The target is the cellobiose-specific IIA component of the PTS system from an Erysipelotrichaceae bacterium.

Target sequence: MKNMELTCFNIISNAGAAKSAFLDALSAIKIKQFDSAKTKLKEGEHFLREAHKTHMGIISQEASGIKTEFSLLLMHAEDQINTAEIIKILVDELIQLYPKK

Starting nanobody, numbered sequentially along the chain: QVQLQESGGGLVQAGGSLRLSCAASGSGVSLSPMGWYRQAPGKEREFVATISVDGSASYADSVKGRFTISRDNAKNTVYLQMNSLKPEDTAVYYCAVSVPVLDLLGRSKRYWGQGTQVTVSS

Co-folded model of the target and the binder:
């Protein structure tokens, strides 16, 4: 697998894991499993941080003069990390609407 | 269907080493992040280490410098080398993989192994 394809799959896979963890945290809050939700939020933040770390590597290479070739896979990686960020923001806000125990 | 089988747990004296293995099979595992989690009695399952398909690894602070995660993509197997073991490392260790599902949100499904007991004596 080529380096850029592997990099894009890294972003996509971690973003997907982050989305699932954030949505699971919201589900846990809905049934008042607050400790489980906190654990799932931390898992999601970890996966999202991994996706961002990989994405920043691409940006750093481009800033150093190494051009990034466009591809549909790269565009997909970009939109998956962005949607994971949006889901995190929405879940963070929705959780605040639920009273703590 | 994804299946995970851990091995390598056991009893070891403090300061000793163990190497855990987790063989994964099923669609999508070769491109998915894999990791190790642990659960001590009466505690919640906690993160230990993860490794992405490109070999990038991350560790919990409590195990940095002592544990090393690696993967053999040809065998779909992830390893956890545990050195300088402490009694507080005693737990059931679970292997996990997050496999993308083809849904509109781009989510992944988490699969867990059955766990392997690691016991570190004083």
């Amino acid at each position: 697998m080529k380096n850029m394809e592997l990099t894009c799959f890294n972003i996509i896979s971690n973003a997907g894991a982050a989305k699932s963890a954030f949505l699971d945290a919201l589900s846990a809050i809905k049934i008042k499993q607050f400790d489980s939700a906190k654990t799932k939020l931390k898992e999601g933040e970890h996966f999202l941080r991994e996706a961002h770390k990989t994405h920043m590597g691409i940006i750093s290479q481009e800033a150093s003069g190494i051009k990034t070739e466009f591809s549909l896979l790269l565009m997909h990686a970009e939109d998956q990390i962005n949607t994971a960020e949006i889901i995190k923001i929405l879940v963070d806000e929705l959780i605040q609407l639920y009273p703590k125990k | 269907q994804v299946q995970l089988q851990e091995s390598g747990g056991g009893l070891v004296q403090a300061g000793g080493s163990l190497r855990l293995s987790c063989a994964a099979s099923g669609s999508g595992v070769s491109l998915s992040p894999m990791g190790w989690y642990r659960q001590a009695p009466g505690k919640e399952r906690e993160f230990v280490a993860t490794i992405s398909v490109d070999g990038s690894a991350s560790y919990a602070d409590s195990v940095k410098g002592r544990f090393t995660i690696s993967r053999d993509n040809a065998k779909n197997t992830v390893y956890l080398q545990m050195n300088s073991l402490k009694p507080e490392d005693t737990a059931v260790y679970y292997c996990a993989v997050s496999v993308p599902v083809l849904d509109l949100l781009g989510r992944s499904k988490r699969y867990w192994g059955q766990g392997t007991q690691v016991t570190v004596s004083s």

All structures and outcomes described here are computed predictions, not experimental measurements.

## Variant 1: Leu105

Swapping leucine 105 to aspartate in CDR3 appears inconsequential for predicted binding. Either residue hydrogen-bonds to target Lys19 through its backbone, which may explain the tolerance. Elsewhere, binder Ser56 gains a hydrogen bond to target Glu50, while binder Thr50 loses one to target His46. The starting design remains the parent, the best design so far.

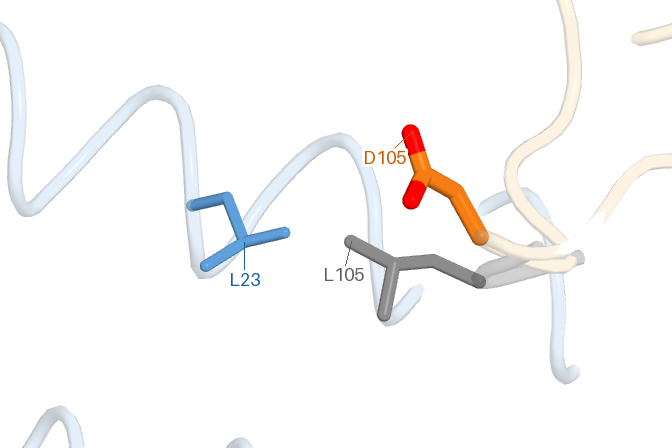
Leucine 105 to aspartate near target Leu23, with the old side chain gray, the new one orange and the target blue. Only one of the repeated predictions is pictured each time, with dashes for its possible hydrogen bonds; some don't hold up in repeat predictions, and the text doesn't count them.

## Variant 2: Leu31 and Ser98

Swapping leucine 31 to arginine in CDR1 and serine 98 to valine in CDR3 probably makes a better binder. Arg31 keeps leucine's contact with target Phe9 but loses Met1 and a backbone hydrogen bond to Ser13. Whereas Ser98 only grazes the target, Val98 rests against its Ser13 and Phe47 and bonds to Ser13 through the backbone. Binder Thr50 and Pro100 also gain contacts, with target Glu50 and Ile12 respectively. Fuller packing may help, although neither swap can be credited alone. This variant becomes the parent.

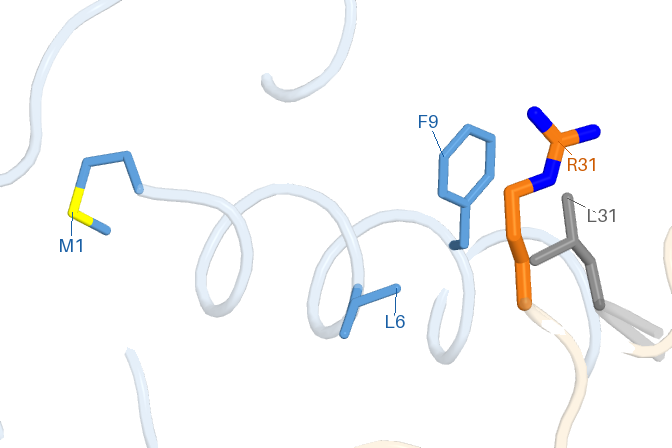
Leucine 31 to arginine, with target Met1, Leu6 and Phe9.

## Variant 3: Gly106 and Arg110

Compared with the parent, the binder carrying glycine 106 to leucine and arginine 110 to glutamate shows a large loss of predicted affinity. No reliable complex emerges. Of these CDR3 residues, Gly106 only brushes the target, but Arg110 forms a salt bridge with its Glu43 and lies against its Phe47. Glutamate would replace that attraction with repulsion, a plausible but unisolated cause.

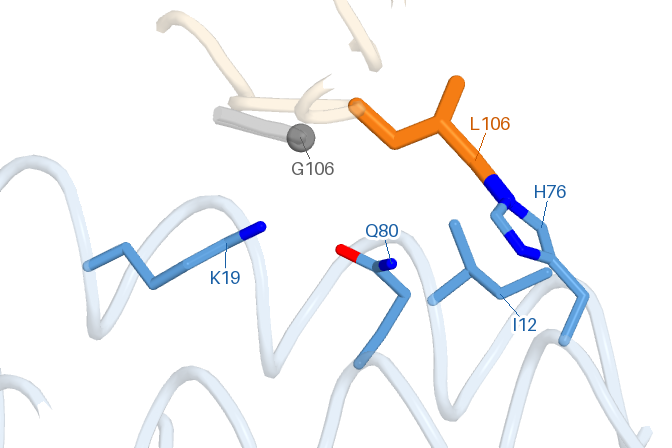
Glycine 106 to leucine, with target Ile12, Lys19, His76 and Gln80.

## Variant 4: Leu105 and Ser108

Swapping leucine 105 to tyrosine and serine 108 to proline appears highly detrimental to predicted binding. The binder's placement becomes uncertain. In the parent, CDR3's Ser108 nestles against target Ser13, Gly16 and Ala17, hydrogen-bonding to Ser13, Gly16 and Ser20. Proline lacks both a hydroxyl and an amide hydrogen and could disrupt this network, though Tyr105 may contribute.

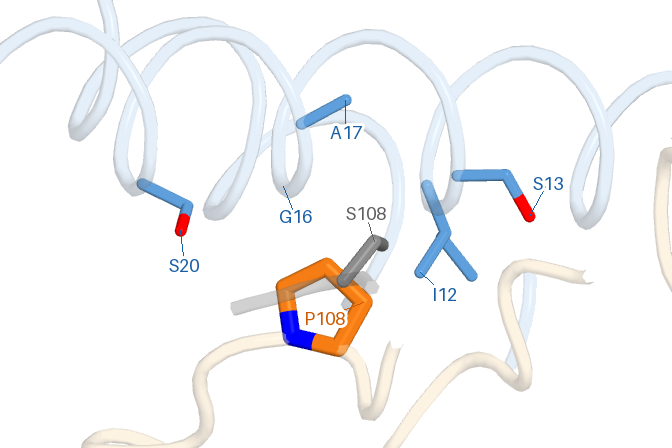
Serine 108 to proline, with target Ile12, Ser13, Gly16, Ala17 and Ser20.

## Variant 5: Arg31 and Ser108

With arginine 31 to lysine and serine 108 to asparagine, the nanobody is probably a much worse binder. It finds no convincing position on the target. Lysine preserves the charge beside target Phe9 and asparagine remains polar, but asparagine may fit poorly where serine approaches the target helix so closely.

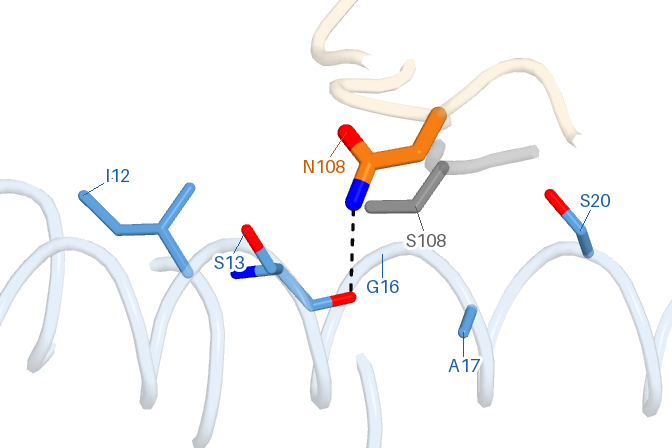
Serine 108 to asparagine, with target Ser13, Gly16, Ala17 and Ser20.

## Variant 6: Arg31 and Ser32

Relative to the parent, swapping arginine 31 to isoleucine and serine 32 to aspartate sharply lowers predicted affinity. There is no dependable complex to inspect. Isoleucine puts a short, branched side chain where arginine meets target Phe9, and aspartate adds charge where serine skims target Ser13. Either could unsettle CDR1.

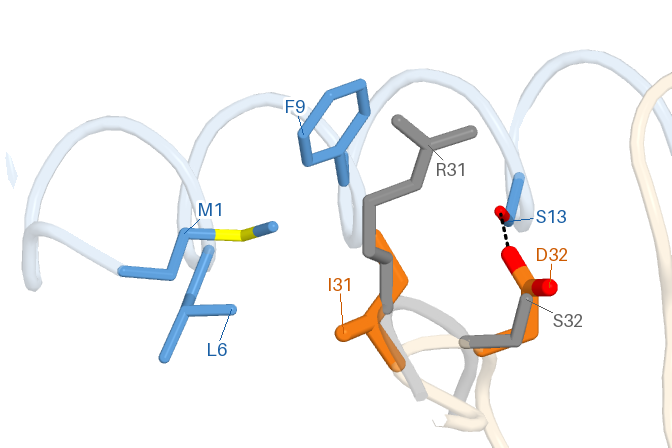
Arginine 31 to isoleucine and serine 32 to aspartate, with target Met1, Leu6, Phe9 and Ser13.

## Variant 7: Thr50

Swapping threonine 50 to arginine in CDR2 appears detrimental to predicted binding. Threonine lies against target Glu50, but arginine contacts target Phe47 instead of forming a salt bridge. Binder Ser52 gains a hydrogen bond to target Asn10, while bonds to target Thr39 and Lys53 disappear. The long side chain may displace its neighbours.

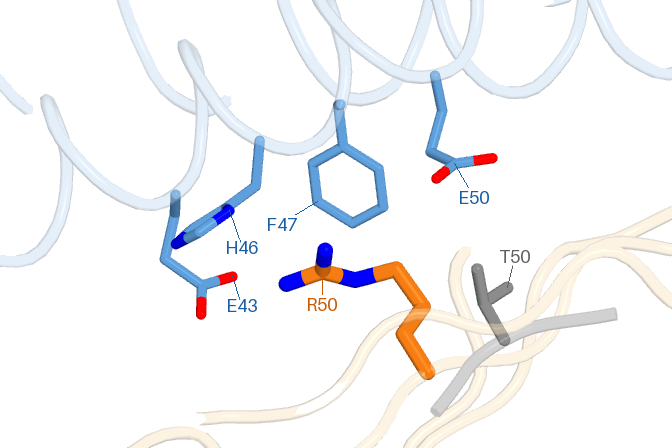
Threonine 50 to arginine, with target Glu43, His46, Phe47 and Glu50.

## Variant 8: Arg31

Swapping arginine 31 to methionine probably yields a worse binder. Methionine retains target Phe9 and also reaches Glu5 and Leu6, while binder Thr50 loses contact with target Glu50. The local contacts do not explain the decline, and they caution against equating broader hydrophobic contact with improvement.

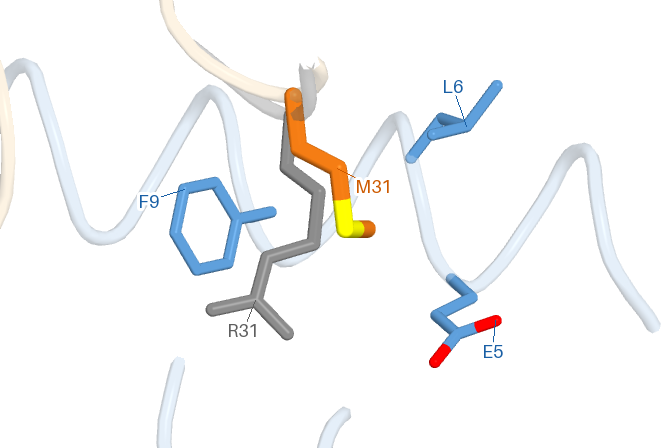
Arginine 31 to methionine, with target Glu5, Leu6 and Phe9.

## Variant 9: Arg31 and Ser108

Against the parent, the binder with arginine 31 to asparagine and serine 108 to glycine shows a steep fall in predicted affinity. Its binding mode is unresolved. Asparagine has less reach toward target Phe9, while glycine removes the hydroxyl that can bond to the backbone of target Ser13. Their effects cannot be separated.

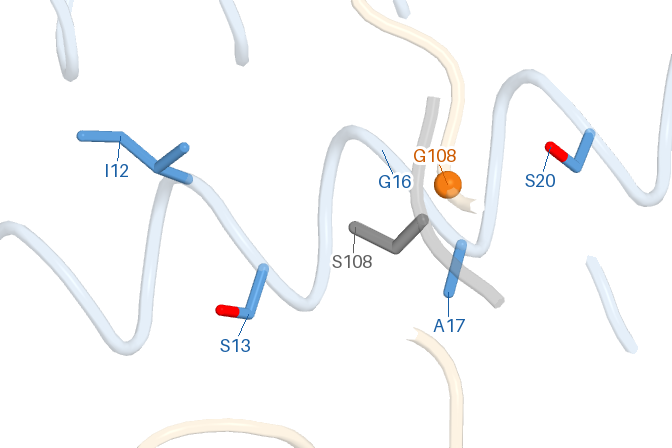
Serine 108 to glycine, with target Ser13, Gly16, Ala17 and Ser20.

## Variant 10: Gly106

Swapping glycine 106 to tyrosine appears to leave predicted binding about the same. Glycine only grazes target Gly16, Lys19 and Gln80, whereas tyrosine settles against His76 and Gln80. The position evidently has room for bulk, which points toward Glu110 as the problem in variant 3. The swap is not retained.

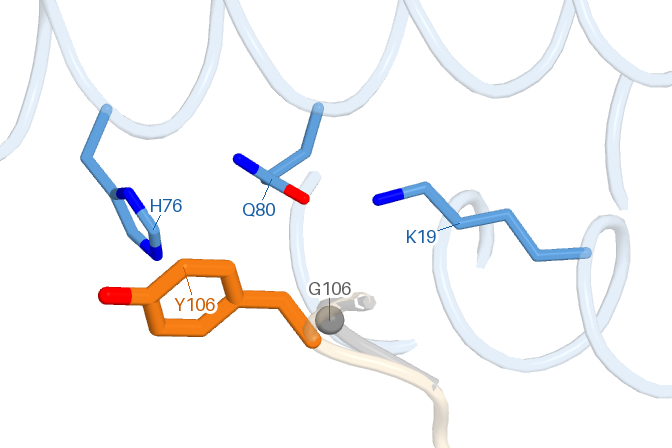
Glycine 106 to tyrosine, with target Lys19, His76 and Gln80.

## Variant 11: Val53

Swapping valine 53 to proline in CDR2 probably gives a better binder. Proline preserves valine's contact with target Leu6 and adds Asn10, while neighbouring binder Asp54 gains a hydrogen bond to target Thr7. The rigid ring may hold the loop in a shape that suits this helix. Pro53 joins the parent.

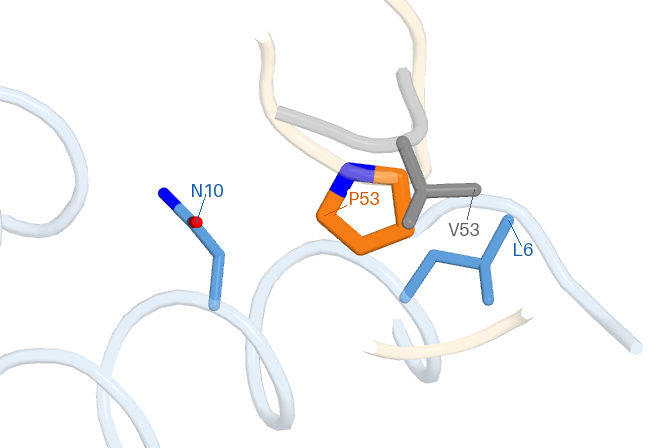
Valine 53 to proline, with target Leu6 and Asn10.

## Variant 12: Arg31 and Thr50

In comparison to the parent, swapping arginine 31 to glycine and threonine 50 to asparagine brings a large loss of predicted affinity. Gly31 only skims target Phe9 and its surroundings, and Asn50 scarcely meets target Glu50. Hydrogen bonds to target Thr7 and Thr39 also vanish. Looser packing at both sites is a likely explanation.

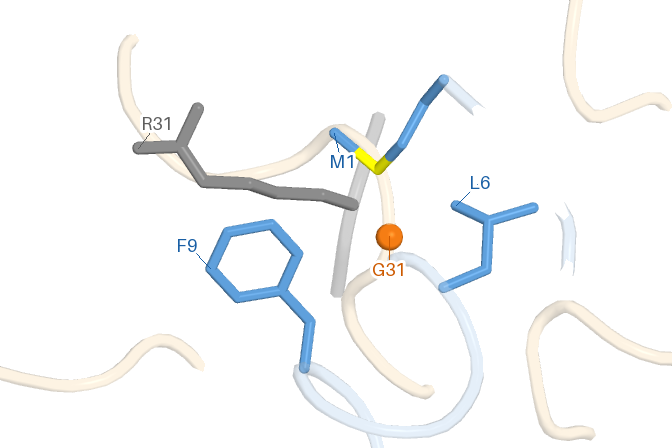
Arginine 31 to glycine, with target Met1, Leu6 and Phe9.

## Variant 13: Arg31 and Pro33

Swapping arginine 31 to isoleucine and proline 33 to arginine appears severely detrimental to predicted binding. The nanobody cannot be placed with confidence. In CDR1, Pro33 sits against target Ser13, where a long, charged replacement may not fit. However, Ile31 also features in variant 6 and could contribute to both losses.

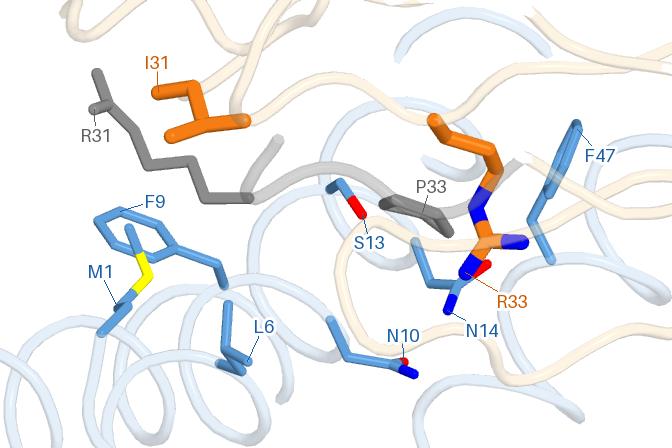
Proline 33 to arginine and arginine 31 to isoleucine, with target Phe9, Asn10, Ser13, Asn14 and Phe47.

## Variant 14: Asp54 and Pro100

The combination of aspartate 54 to threonine in CDR2 and proline 100 to valine in CDR3 is probably a better binder. Thr54 trades aspartate's hydrogen bond to target Thr7 for contact with Leu6, a hydrophobic neighbour suited to its methyl group. Val100 keeps proline's contacts with target Ile12 and Ser13. Binder Arg107 gains target Lys19, and binder Ser108 loses target Ala17. Neither swap is tested alone, and both pass into the parent.

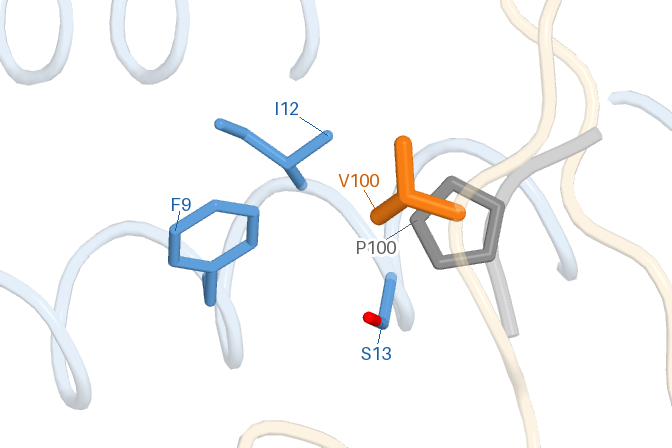
Proline 100 to valine, with target Phe9, Ile12 and Ser13.

## Variant 15: Arg110

Compared with the parent, the binder carrying arginine 110 to leucine shows a large drop in predicted affinity. No trustworthy complex forms. Leucine could in principle lie against target Phe47 but cannot form the salt bridge with Glu43. This single swap isolates Arg110's importance and suggests that hydrophobicity cannot replace its charge and reach.

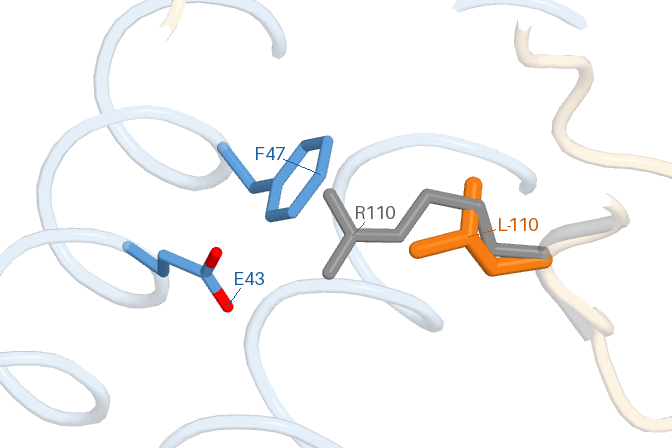
Arginine 110 to leucine, laid onto the parent's pose, with target Glu43 and Phe47.

## Variant 16: Thr50 and Arg110

Swapping threonine 50 to asparagine and arginine 110 to glycine appears very damaging to predicted binding. The docking is again uncertain. Asparagine alters the side chain facing target Glu50, and glycine leaves nothing to reach target Glu43 or Phe47. Given variant 15, losing Arg110 may be explanation enough.

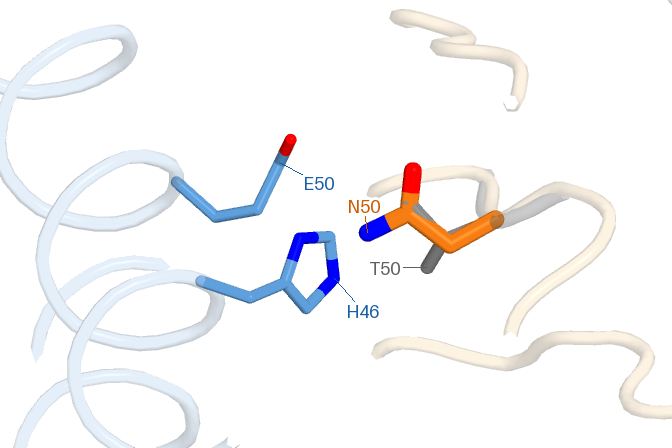
Threonine 50 to asparagine, laid onto the parent's pose, with target His46 and Glu50.

## Variant 17: Gly106 and Ser108

Swapping glycine 106 to asparagine and serine 108 to leucine probably produces a far worse binder. No credible arrangement results. Since position 106 tolerates tyrosine, suspicion falls on Leu108, which lacks serine's hydroxyl and could crowd target Ser13 and Gly16.

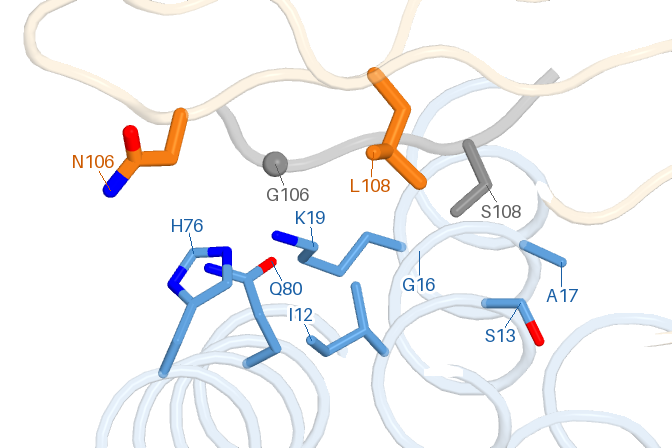
Serine 108 to leucine and glycine 106 to asparagine, with target Ser13, Gly16, Ala17, Lys19 and Gln80.

## What the target favors

Variant 14 is the best design overall, carrying Arg31, Pro53, Thr54, Val98 and Val100. It is predicted to bind far better than the starting nanobody, with a confidently modelled interface.

Final sequence: QVQLQESGGGLVQAGGSLRLSCAASGSGVSRSPMGWYRQAPGKEREFVATISPTGSASYADSVKGRFTISRDNAKNTVYLQMNSLKPEDTAVYYCAVVVVVLDLLGRSKRYWGQGTQVTVSS

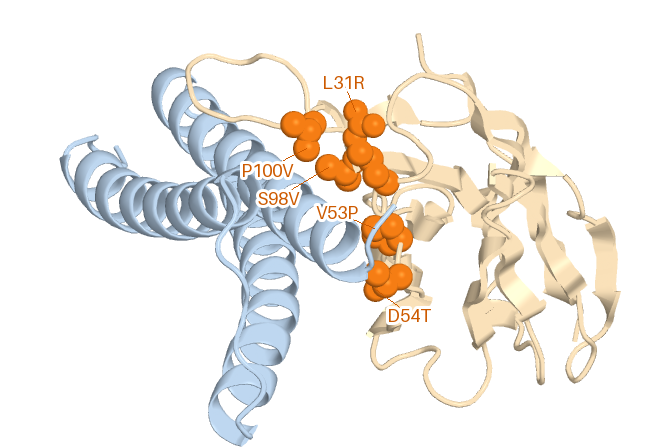
The final complex, with the target pale blue, the binder pale orange and side chains that differ from the start as orange spheres.

The predictions favor keeping binder Arg110, whose long, positive side chain engages target Glu43 and Phe47. They also favor the small, hydrogen-bonding Ser108 against target Ser13, Gly16 and Ser20, although its replacements are only tested alongside other swaps. Arginine is preferred to methionine at binder position 31, beside target Met1 and Phe9.

Elsewhere, the predictions favor compact, uncharged binder side chains: Pro53 and Thr54 against target Leu6, Pro33, Val98 and Val100 around target Ser13, and Thr50 against target Glu50. Binder positions 105 and 106 tolerate aspartate and tyrosine respectively, without benefit. The changes to avoid are removing the positive charge at 110, replacing serine at 108, shortening the side chain at 31 and introducing arginine at 50.